Biochemist: What surface of the target does this antibody Fv cover?

Structural biologist: A mostly helical face of ForF from Sulfurihydrogenibium, with exposed aromatic side chains beside an acidic stretch. All structures and outcomes here are model predictions, untested by experiment.

Biochemist: These are the starting sequences, numbered sequentially along each chain. HC and LC mark the binder's heavy and light chains, and unmarked residues are the target's.

Target: MELKEKLQKVQEKLENANINPDIDLEFFFFDENSNPLTKPYILVKYYPTETDVRESKIELSQSLLNEDVDNIVGFITFQIENFESEIDSVEFGGE

Binder: VH: EVQLVESGGGLVKPGGSLKLSCAASGFTFSSYTMSWVRQTPEKRLEWVAMILAKSGATYYPDSVKGRFTISRDNAKNTLYLQMSSLRSEDTAMYYCARQDPGNRLEYWGQGTLVTVSS VL: DIQMTQSPASQSASLGESVTITCLASQTIKDYLAWYQQKPGKSPQLLIYAASNLADGVPSRFSGSGSGTKFSFKISSLQAEDFVSYYCQQGYSHRLTFGGGTKLEIK

Predicted starting complex, target first:
């Protein structure tokens, strides 16, 4: 699978995932000509309250990009939930 | 007090199936990612399944993918591992574990033994 | 998958000595590394998370360090109950992996 097609499928799966509605994802995968960026990443914005935002950057390393689509999506989803849980436990009291 | 209690282990023939259960108490079960980890007779630890708290996404290593299914019933505070097409190399002590912030397995049950033997 | 190479596989030491156990990751795992103790017949017990943070109730003679690919776990002033097995685990990837373990034996 070519890198462009792989990144398109990763973005599609994440956009269709049942992600926490308090999470916004911004995908930095392609340039203006739809060519893959050399260092693709996702910006995660978490809104734990109506007025608070916390941001995290998930960089897609070359070793990760060599994995299949489902493993790449799984890694990203795992990082998102870890980020949420860290914010919830550290800043708003653990559950 | 956090408690995790596994059950459902036993002796099974190759190709057979088993369903493990993990009863959870002392915490808000639905808020935590849960994993199954097994320990082989050689004392190696191997993660075999994960289910995320919020999305419910499930993950498996290649060694069990397609044969094992993790699931949870948040109303019953119970985690499950359905195992099928069992092989002798699946013989192990199976632990359920609660995954806490910082990507750590904070609490483990005492385990349930699965023996796959003809 | 991320391989965790733990060394040594076994180590002898005397009461009161210090020991260091090492884990190497096949790629960066940032600081997403945990250390576990396992006593015979018991499940693993968390000692260290995020490479260097002591879990609740863990004595201060246990410590961890490192980031990226190389991590160290140290026990200072060994007590009798410390001569058991230890494992590292990376949680950077959803596909969790463990080191092969270190059995600590009394001389």

LC Arg95, in CDR-L3, only grazes Asn71. What is the expected outcome of LC Arg95 to Tyr?

Structural biologist: Probably greatly diminished binding. The model cannot place this variant confidently, and so marginal a contact doesn't explain why.

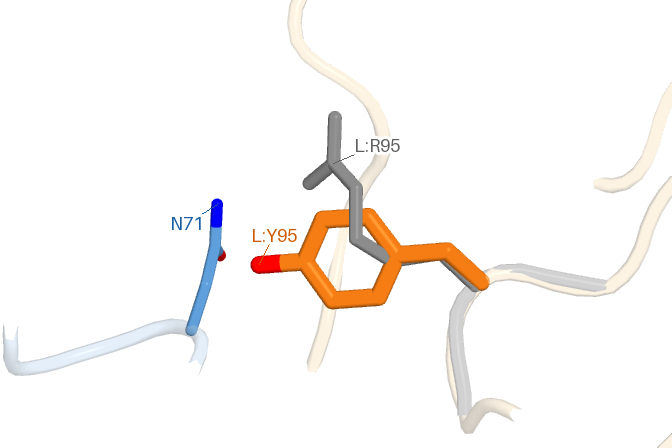
LC Arg95 to Tyr beside Asn71, with the old side chain gray, the new one orange and the target blue. These views use one predicted model apiece and draw its polar contacts as dashes; the text counts only contacts that most of the models share.

Biochemist: HC Tyr59, in CDR-H2, rests on Gly74. With HC Tyr59 to Gly, would the complex be more or less stable?

Structural biologist: Much less stable, by prediction, with no reliable pose. Gly74 has no side chain, so the ring probably fills space that a second glycine leaves empty.

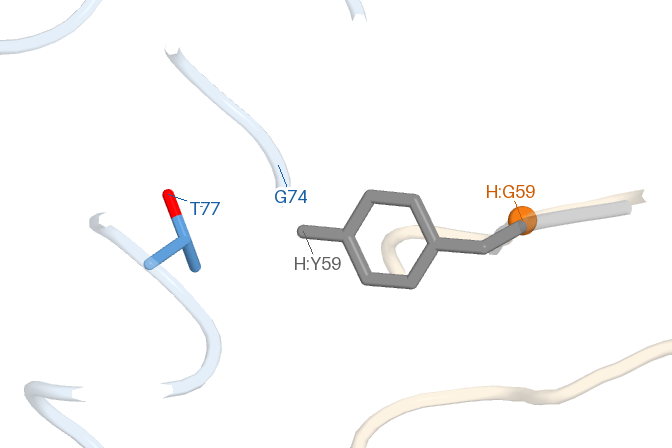
HC Tyr59 to Gly, with Gly74 and Thr77.

Biochemist: Imagine LC Arg95 to Phe instead, at the position grazing Asn71. How would affinity compare?

Structural biologist: Predicted affinity is roughly unchanged, so the starting design remains the running best. The ring packs against Asn71. Tyrosine differs only by a hydroxyl, which might be hard to accommodate here.

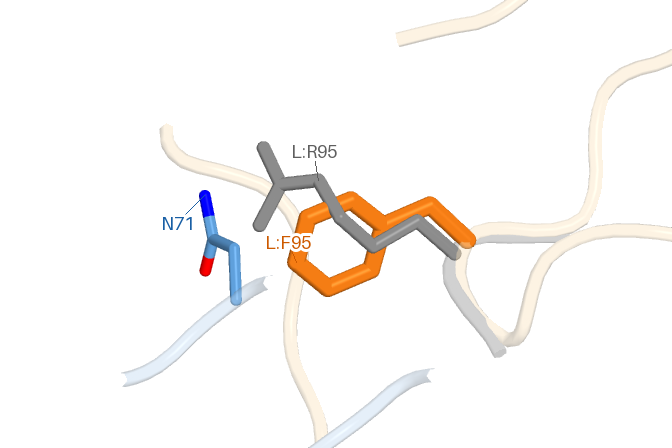
LC Arg95 to Phe, with Asn71.

Biochemist: HC Ala53, in CDR-H2, hardly reaches Glu81. Is binding stronger or weaker with HC Ala53 to Tyr?

Structural biologist: Stronger in the model, making this the running best. Tyrosine lies against Glu81 and Ser85, probably covering helix surface that alanine cannot reach, although HC Gln99 loses contact with Phe78.

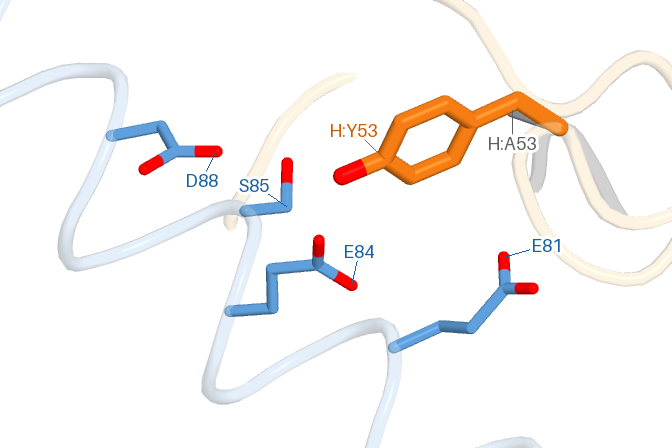
HC Ala53 to Tyr, with Glu81, Glu84, Ser85 and Asp88.

Biochemist: LC His94, in CDR-L3, touches Asn71, Gly74, Phe75 and Phe78, and hydrogen-bonds to the Phe75 backbone. Would LC His94 to Gln bind any differently?

Structural biologist: Yes, it is predicted to bind far more weakly, with no dependable pose. In this background, at least, a flexible amide may not hold those contacts as the ring does.

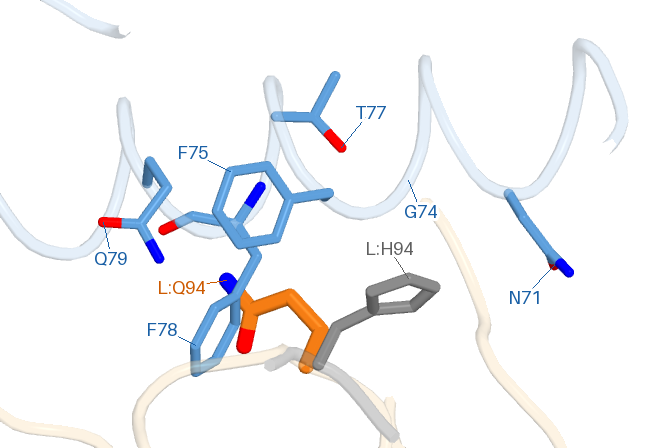
LC His94 to Gln, with Asn71, Gly74, Phe75 and Phe78 among its neighbors.

Biochemist: Nearby, LC Leu96 has no consistent target contact. Does the LC Leu96 to Phe variant lose affinity?

Structural biologist: No, it gains predicted affinity and becomes the running best. The new ring meets Phe78, and that aromatic packing is the likely benefit. HC Gln99 also regains Phe78 and hydrogen-bonds to Asn82, while HC Pro101 leaves Ser85.

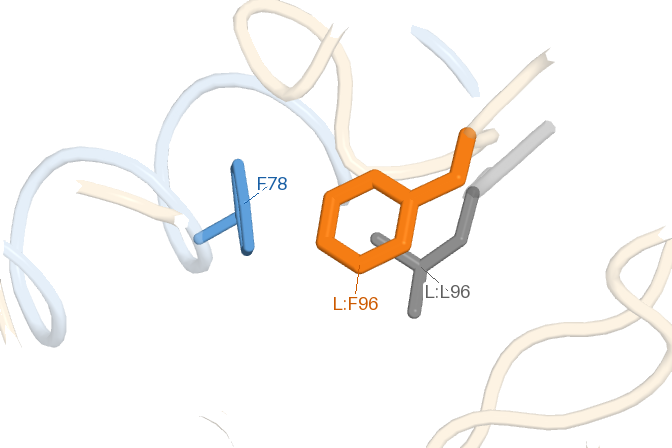
LC Leu96 to Phe, with Phe78.

Biochemist: HC Pro101, in CDR-H3, sits against Glu86, and LC Phe96 against Phe78. What is expected from HC Pro101 to Ile with LC Phe96 to Ile?

Structural biologist: Probably much poorer binding, and the pose becomes uncertain. Isoleucine may fall short of Phe78 or reshape CDR-H3, but the two mutations cannot be separated.

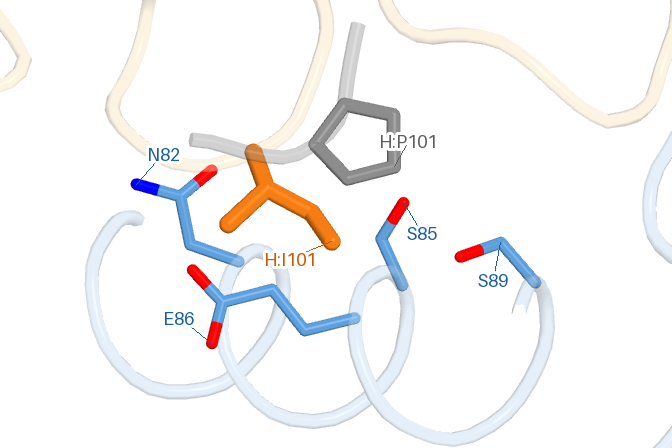
HC Pro101 to Ile, with Asn82, Ser85, Glu86 and Ser89.

Biochemist: HC Lys54, in CDR-H2, packs against Glu81 and Glu84, hydrogen-bonds to Glu81 through the backbone, and forms salt bridges with Glu84 and Asp88. LC His94 still touches Asn71, Gly74 and both phenylalanines. Would HC Lys54 to Arg with LC His94 to Gln make the complex more or less stable?

Structural biologist: More stable, as computed, and both mutations enter the running best. The arginine keeps the Glu81 contacts and reaches Asn20 in a target loop, but the salt bridges disappear, so they seem dispensable. The glutamine hydrogen-bonds to the Asn71 backbone and packs against Gly74, Phe75 and Phe78. HC Tyr59 gains a hydrogen bond to the Gly74 backbone, while HC Gln99 and HC Asn103 lose Phe78. This variant alone cannot apportion credit, but glutamine's effect evidently depends on its background.

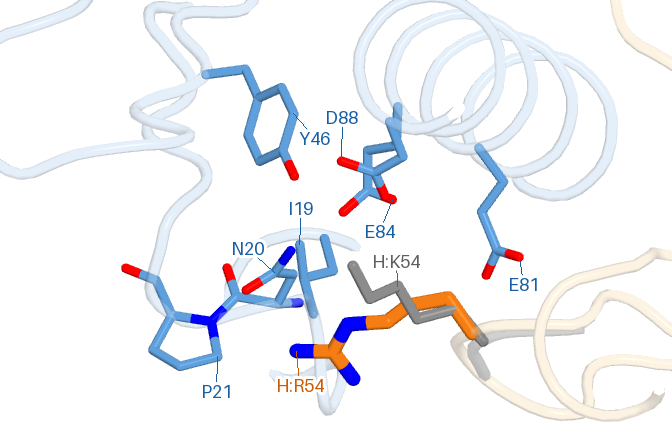
HC Lys54 to Arg, with Asn20, Glu81, Glu84 and Asp88 among its neighbors.

Biochemist: HC Leu52 contacts Thr77, Phe78 and Glu81. HC Tyr53 covers Glu81 and Ser85, with a backbone hydrogen bond to Glu81. How would affinity compare after HC Leu52 to Arg plus HC Tyr53 to Glu?

Structural biologist: Far lower predicted affinity, without a trustworthy pose. Burying a charge against Phe78 could be costly, as could bringing a carboxylate up to Glu81.

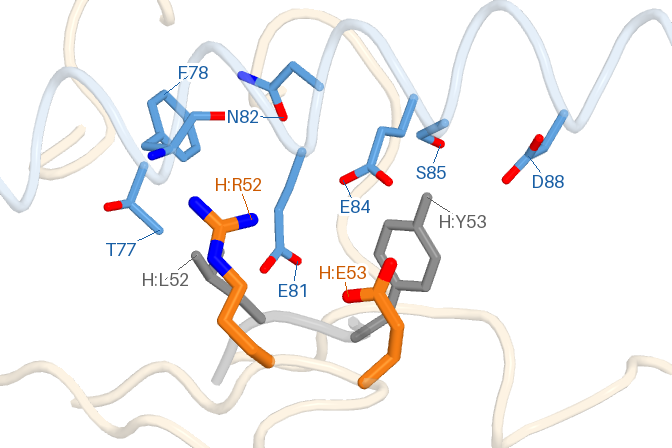
HC Leu52 to Arg and HC Tyr53 to Glu, with Thr77, Phe78, Glu81 and Ser85 among their neighbors.

Biochemist: Take HC Pro101 to Thr, where the proline touches Glu86. Stronger or weaker?

Structural biologist: Neither; modelled binding is about equal, so proline stays. Threonine keeps the Glu86 contact, and HC Asn103 returns to Phe78. The loop apparently doesn't require proline's rigidity.

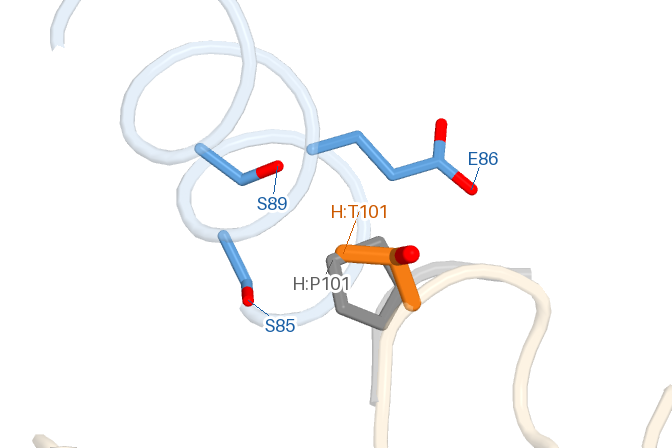
HC Pro101 to Thr, with Ser85, Glu86 and Ser89.

Biochemist: LC Tyr92, in CDR-L3, leans on Phe75 and makes a backbone hydrogen bond to Gln79. Would LC Tyr92 to Leu change binding?

Structural biologist: Essentially no change is predicted, and tyrosine stays. Leucine preserves both contacts, while HC Gln99 and HC Asn103 pick up Phe78. A sizeable hydrophobic group seems sufficient, and the backbone bond needs no particular side chain.

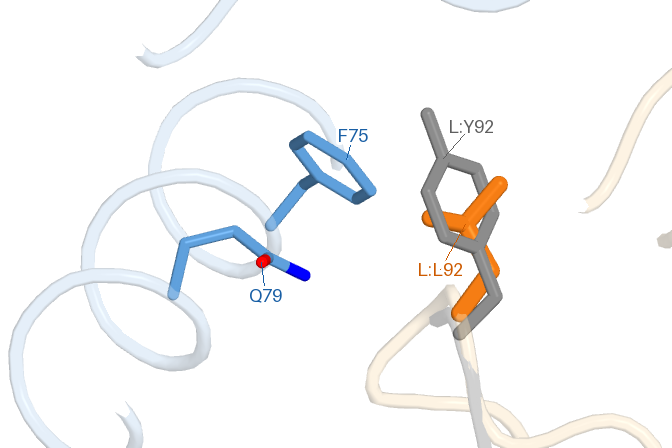
LC Tyr92 to Leu, with Phe75 and Gln79.

Biochemist: LC Gln94 bonds to the Asn71 backbone and touches Gly74, Phe75 and Phe78. Does the reversal, LC Gln94 to His, lose affinity?

Structural biologist: No, predicted affinity is preserved, and the running best keeps glutamine. Histidine resumes its original contacts, and HC Tyr59 loses its hydrogen bond to Gly74. Since either residue serves here, HC Arg54 probably accounts for the paired mutations' gain.

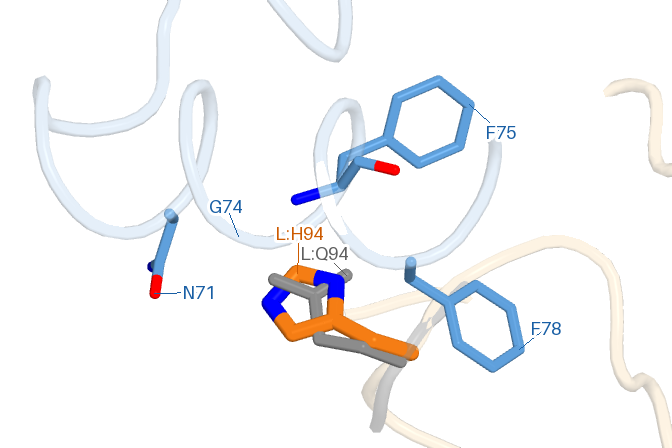
LC Gln94 to His, with Asn71, Gly74, Phe75 and Phe78.

Biochemist: HC Leu52 lies against Thr77, Phe78 and Glu81, and HC Asn103, in CDR-H3, hydrogen-bonds to Asn82. What is expected from HC Leu52 to Lys with HC Asn103 to Gln?

Structural biologist: Probably sharply diminished binding, with no settled pose. Lysine would put charge on a hydrophobic contact, and the longer amide might miss Asn82. Either could be responsible.

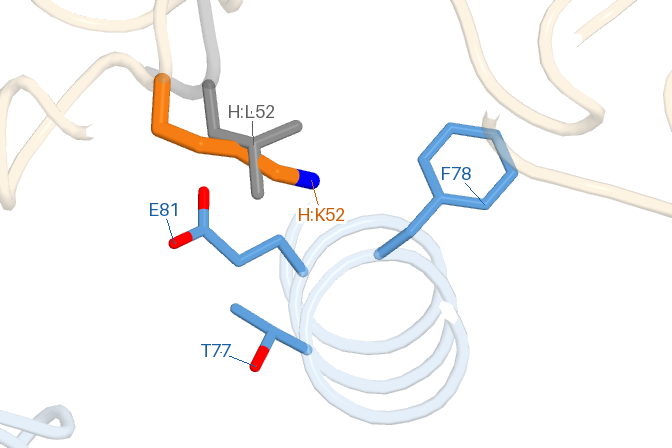
HC Leu52 to Lys, with Thr77, Phe78 and Glu81.

Biochemist: Would LC Tyr92 to Phe, at the contact with Phe75 and Gln79, make the complex more or less stable?

Structural biologist: About equally stable in the model, so it isn't carried forward. Both contacts survive, suggesting again that the hydroxyl adds little.

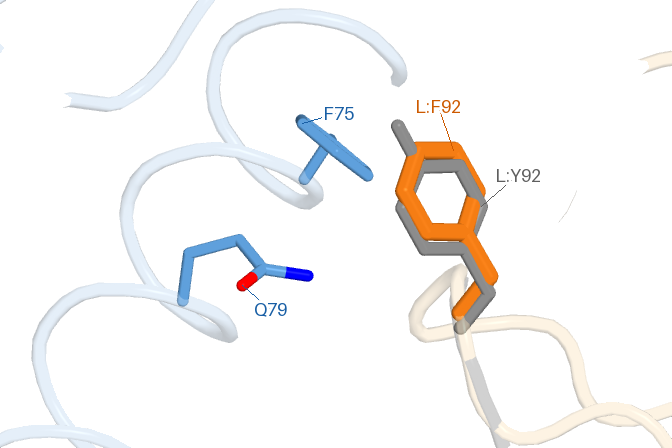
LC Tyr92 to Phe, with Phe75 and Gln79.

Biochemist: Imagine LC Gln94 to Gly, where glutamine spans Asn71, Gly74, Phe75 and Phe78. How would affinity compare?

Structural biologist: Computed affinity is much lower. Glycine only brushes Phe78, and HC Gln99 loses its bond to Asn82. A new backbone hydrogen bond from HC Gly102 to Glu86, and HC Asn103 touching Phe78, apparently cannot offset the emptied space.

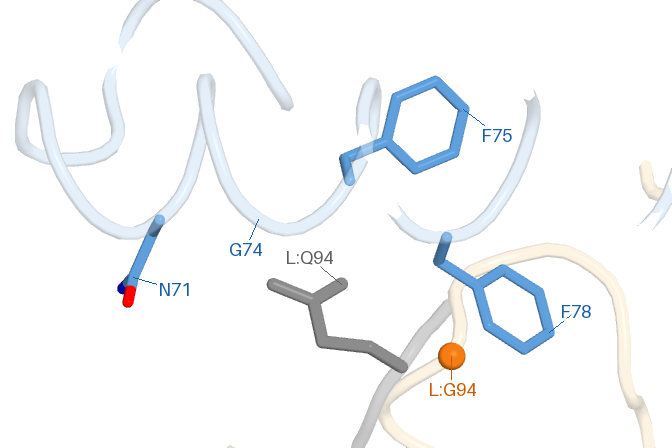
LC Gln94 to Gly, with Asn71, Gly74, Phe75 and Phe78.

Biochemist: HC Tyr59 now both covers Gly74 and hydrogen-bonds to its backbone. Is HC Tyr59 to Lys stronger or weaker?

Structural biologist: Far weaker by prediction, and no pose is convincing. Both lysine and glycine fare badly, suggesting that this flat spot favors a broad ring.

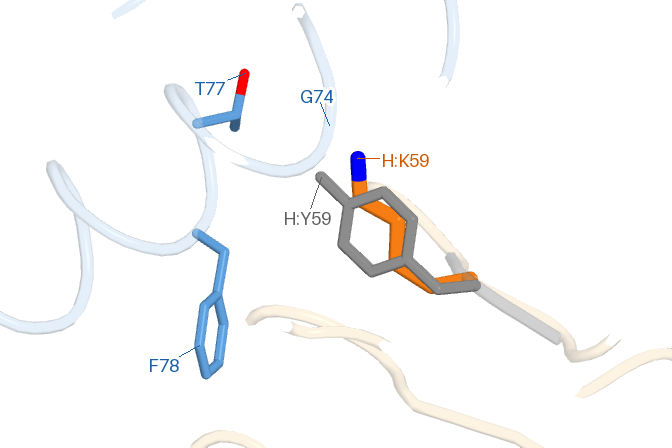
HC Tyr59 to Lys, with Gly74, Thr77 and Phe78.

Biochemist: HC Leu52 meets Thr77, Phe78 and Glu81, and HC Tyr53 meets Glu81 and Ser85. Would HC Leu52 to Ala with HC Tyr53 to Phe bind any differently?

Structural biologist: Yes, much more weakly in the model, which cannot position it confidently. Lost leucine packing is plausible, since all three variants replacing it fare badly, but each carries a second mutation.

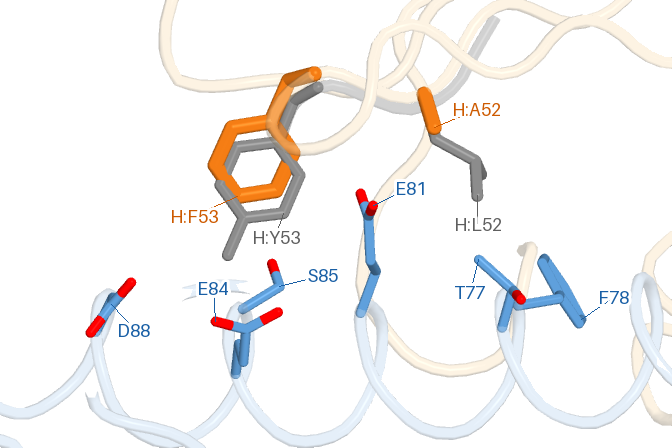
HC Leu52 to Ala and HC Tyr53 to Phe, with Thr77, Phe78, Glu81 and Ser85 among their neighbors.

Biochemist: Which design comes out best overall?

Structural biologist: The one combining HC Ala53 to Tyr, HC Lys54 to Arg, LC His94 to Gln and LC Leu96 to Phe. Its predicted binding is far better than the starting design's, and its interface is confidently modelled.

Final design: VH: EVQLVESGGGLVKPGGSLKLSCAASGFTFSSYTMSWVRQTPEKRLEWVAMILYRSGATYYPDSVKGRFTISRDNAKNTLYLQMSSLRSEDTAMYYCARQDPGNRLEYWGQGTLVTVSS VL: DIQMTQSPASQSASLGESVTITCLASQTIKDYLAWYQQKPGKSPQLLIYAASNLADGVPSRFSGSGSGTKFSFKISSLQAEDFVSYYCQQGYSQRFTFGGGTKLEIK

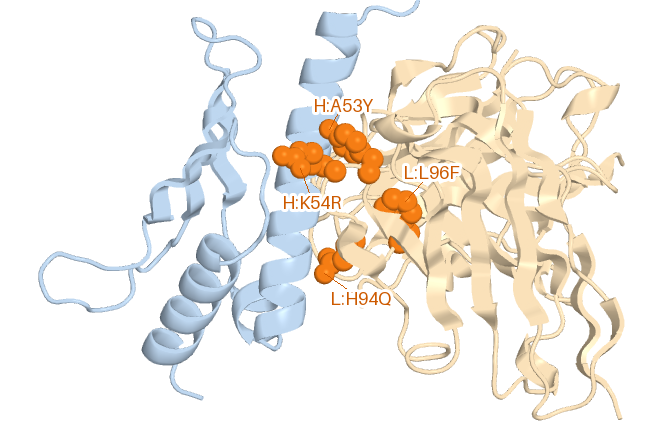
The whole final complex, with the target pale blue, the binder pale orange and the mutated side chains as orange spheres.

Biochemist: So what does this target want from a binder?

Structural biologist: The predictions favor hydrophobic cover for Phe78, from HC Met50, HC Leu52 and an aromatic ring at LC 96. They favor tyrosine at HC 59 over Gly74, and glutamine or histidine at LC 94 beside Phe75, with glutamine tolerated only in the later background. Around Glu81, they favor tyrosine at HC 53, arginine at HC 54 reaching Asn20, and hydrogen bonds from the CDR-H2 backbone and HC Ser55. HC Gln99 and HC Asn103 supply amides for Asn82. LC 92 accepts tyrosine, phenylalanine or leucine, and HC 101 proline or threonine.

They disfavor glycine at LC 94, glycine or lysine at HC 59, and tyrosine at LC 95. Less certainly, because the evidence comes from paired mutations, they argue against charging or shrinking HC Leu52 and against an acidic residue at HC 53.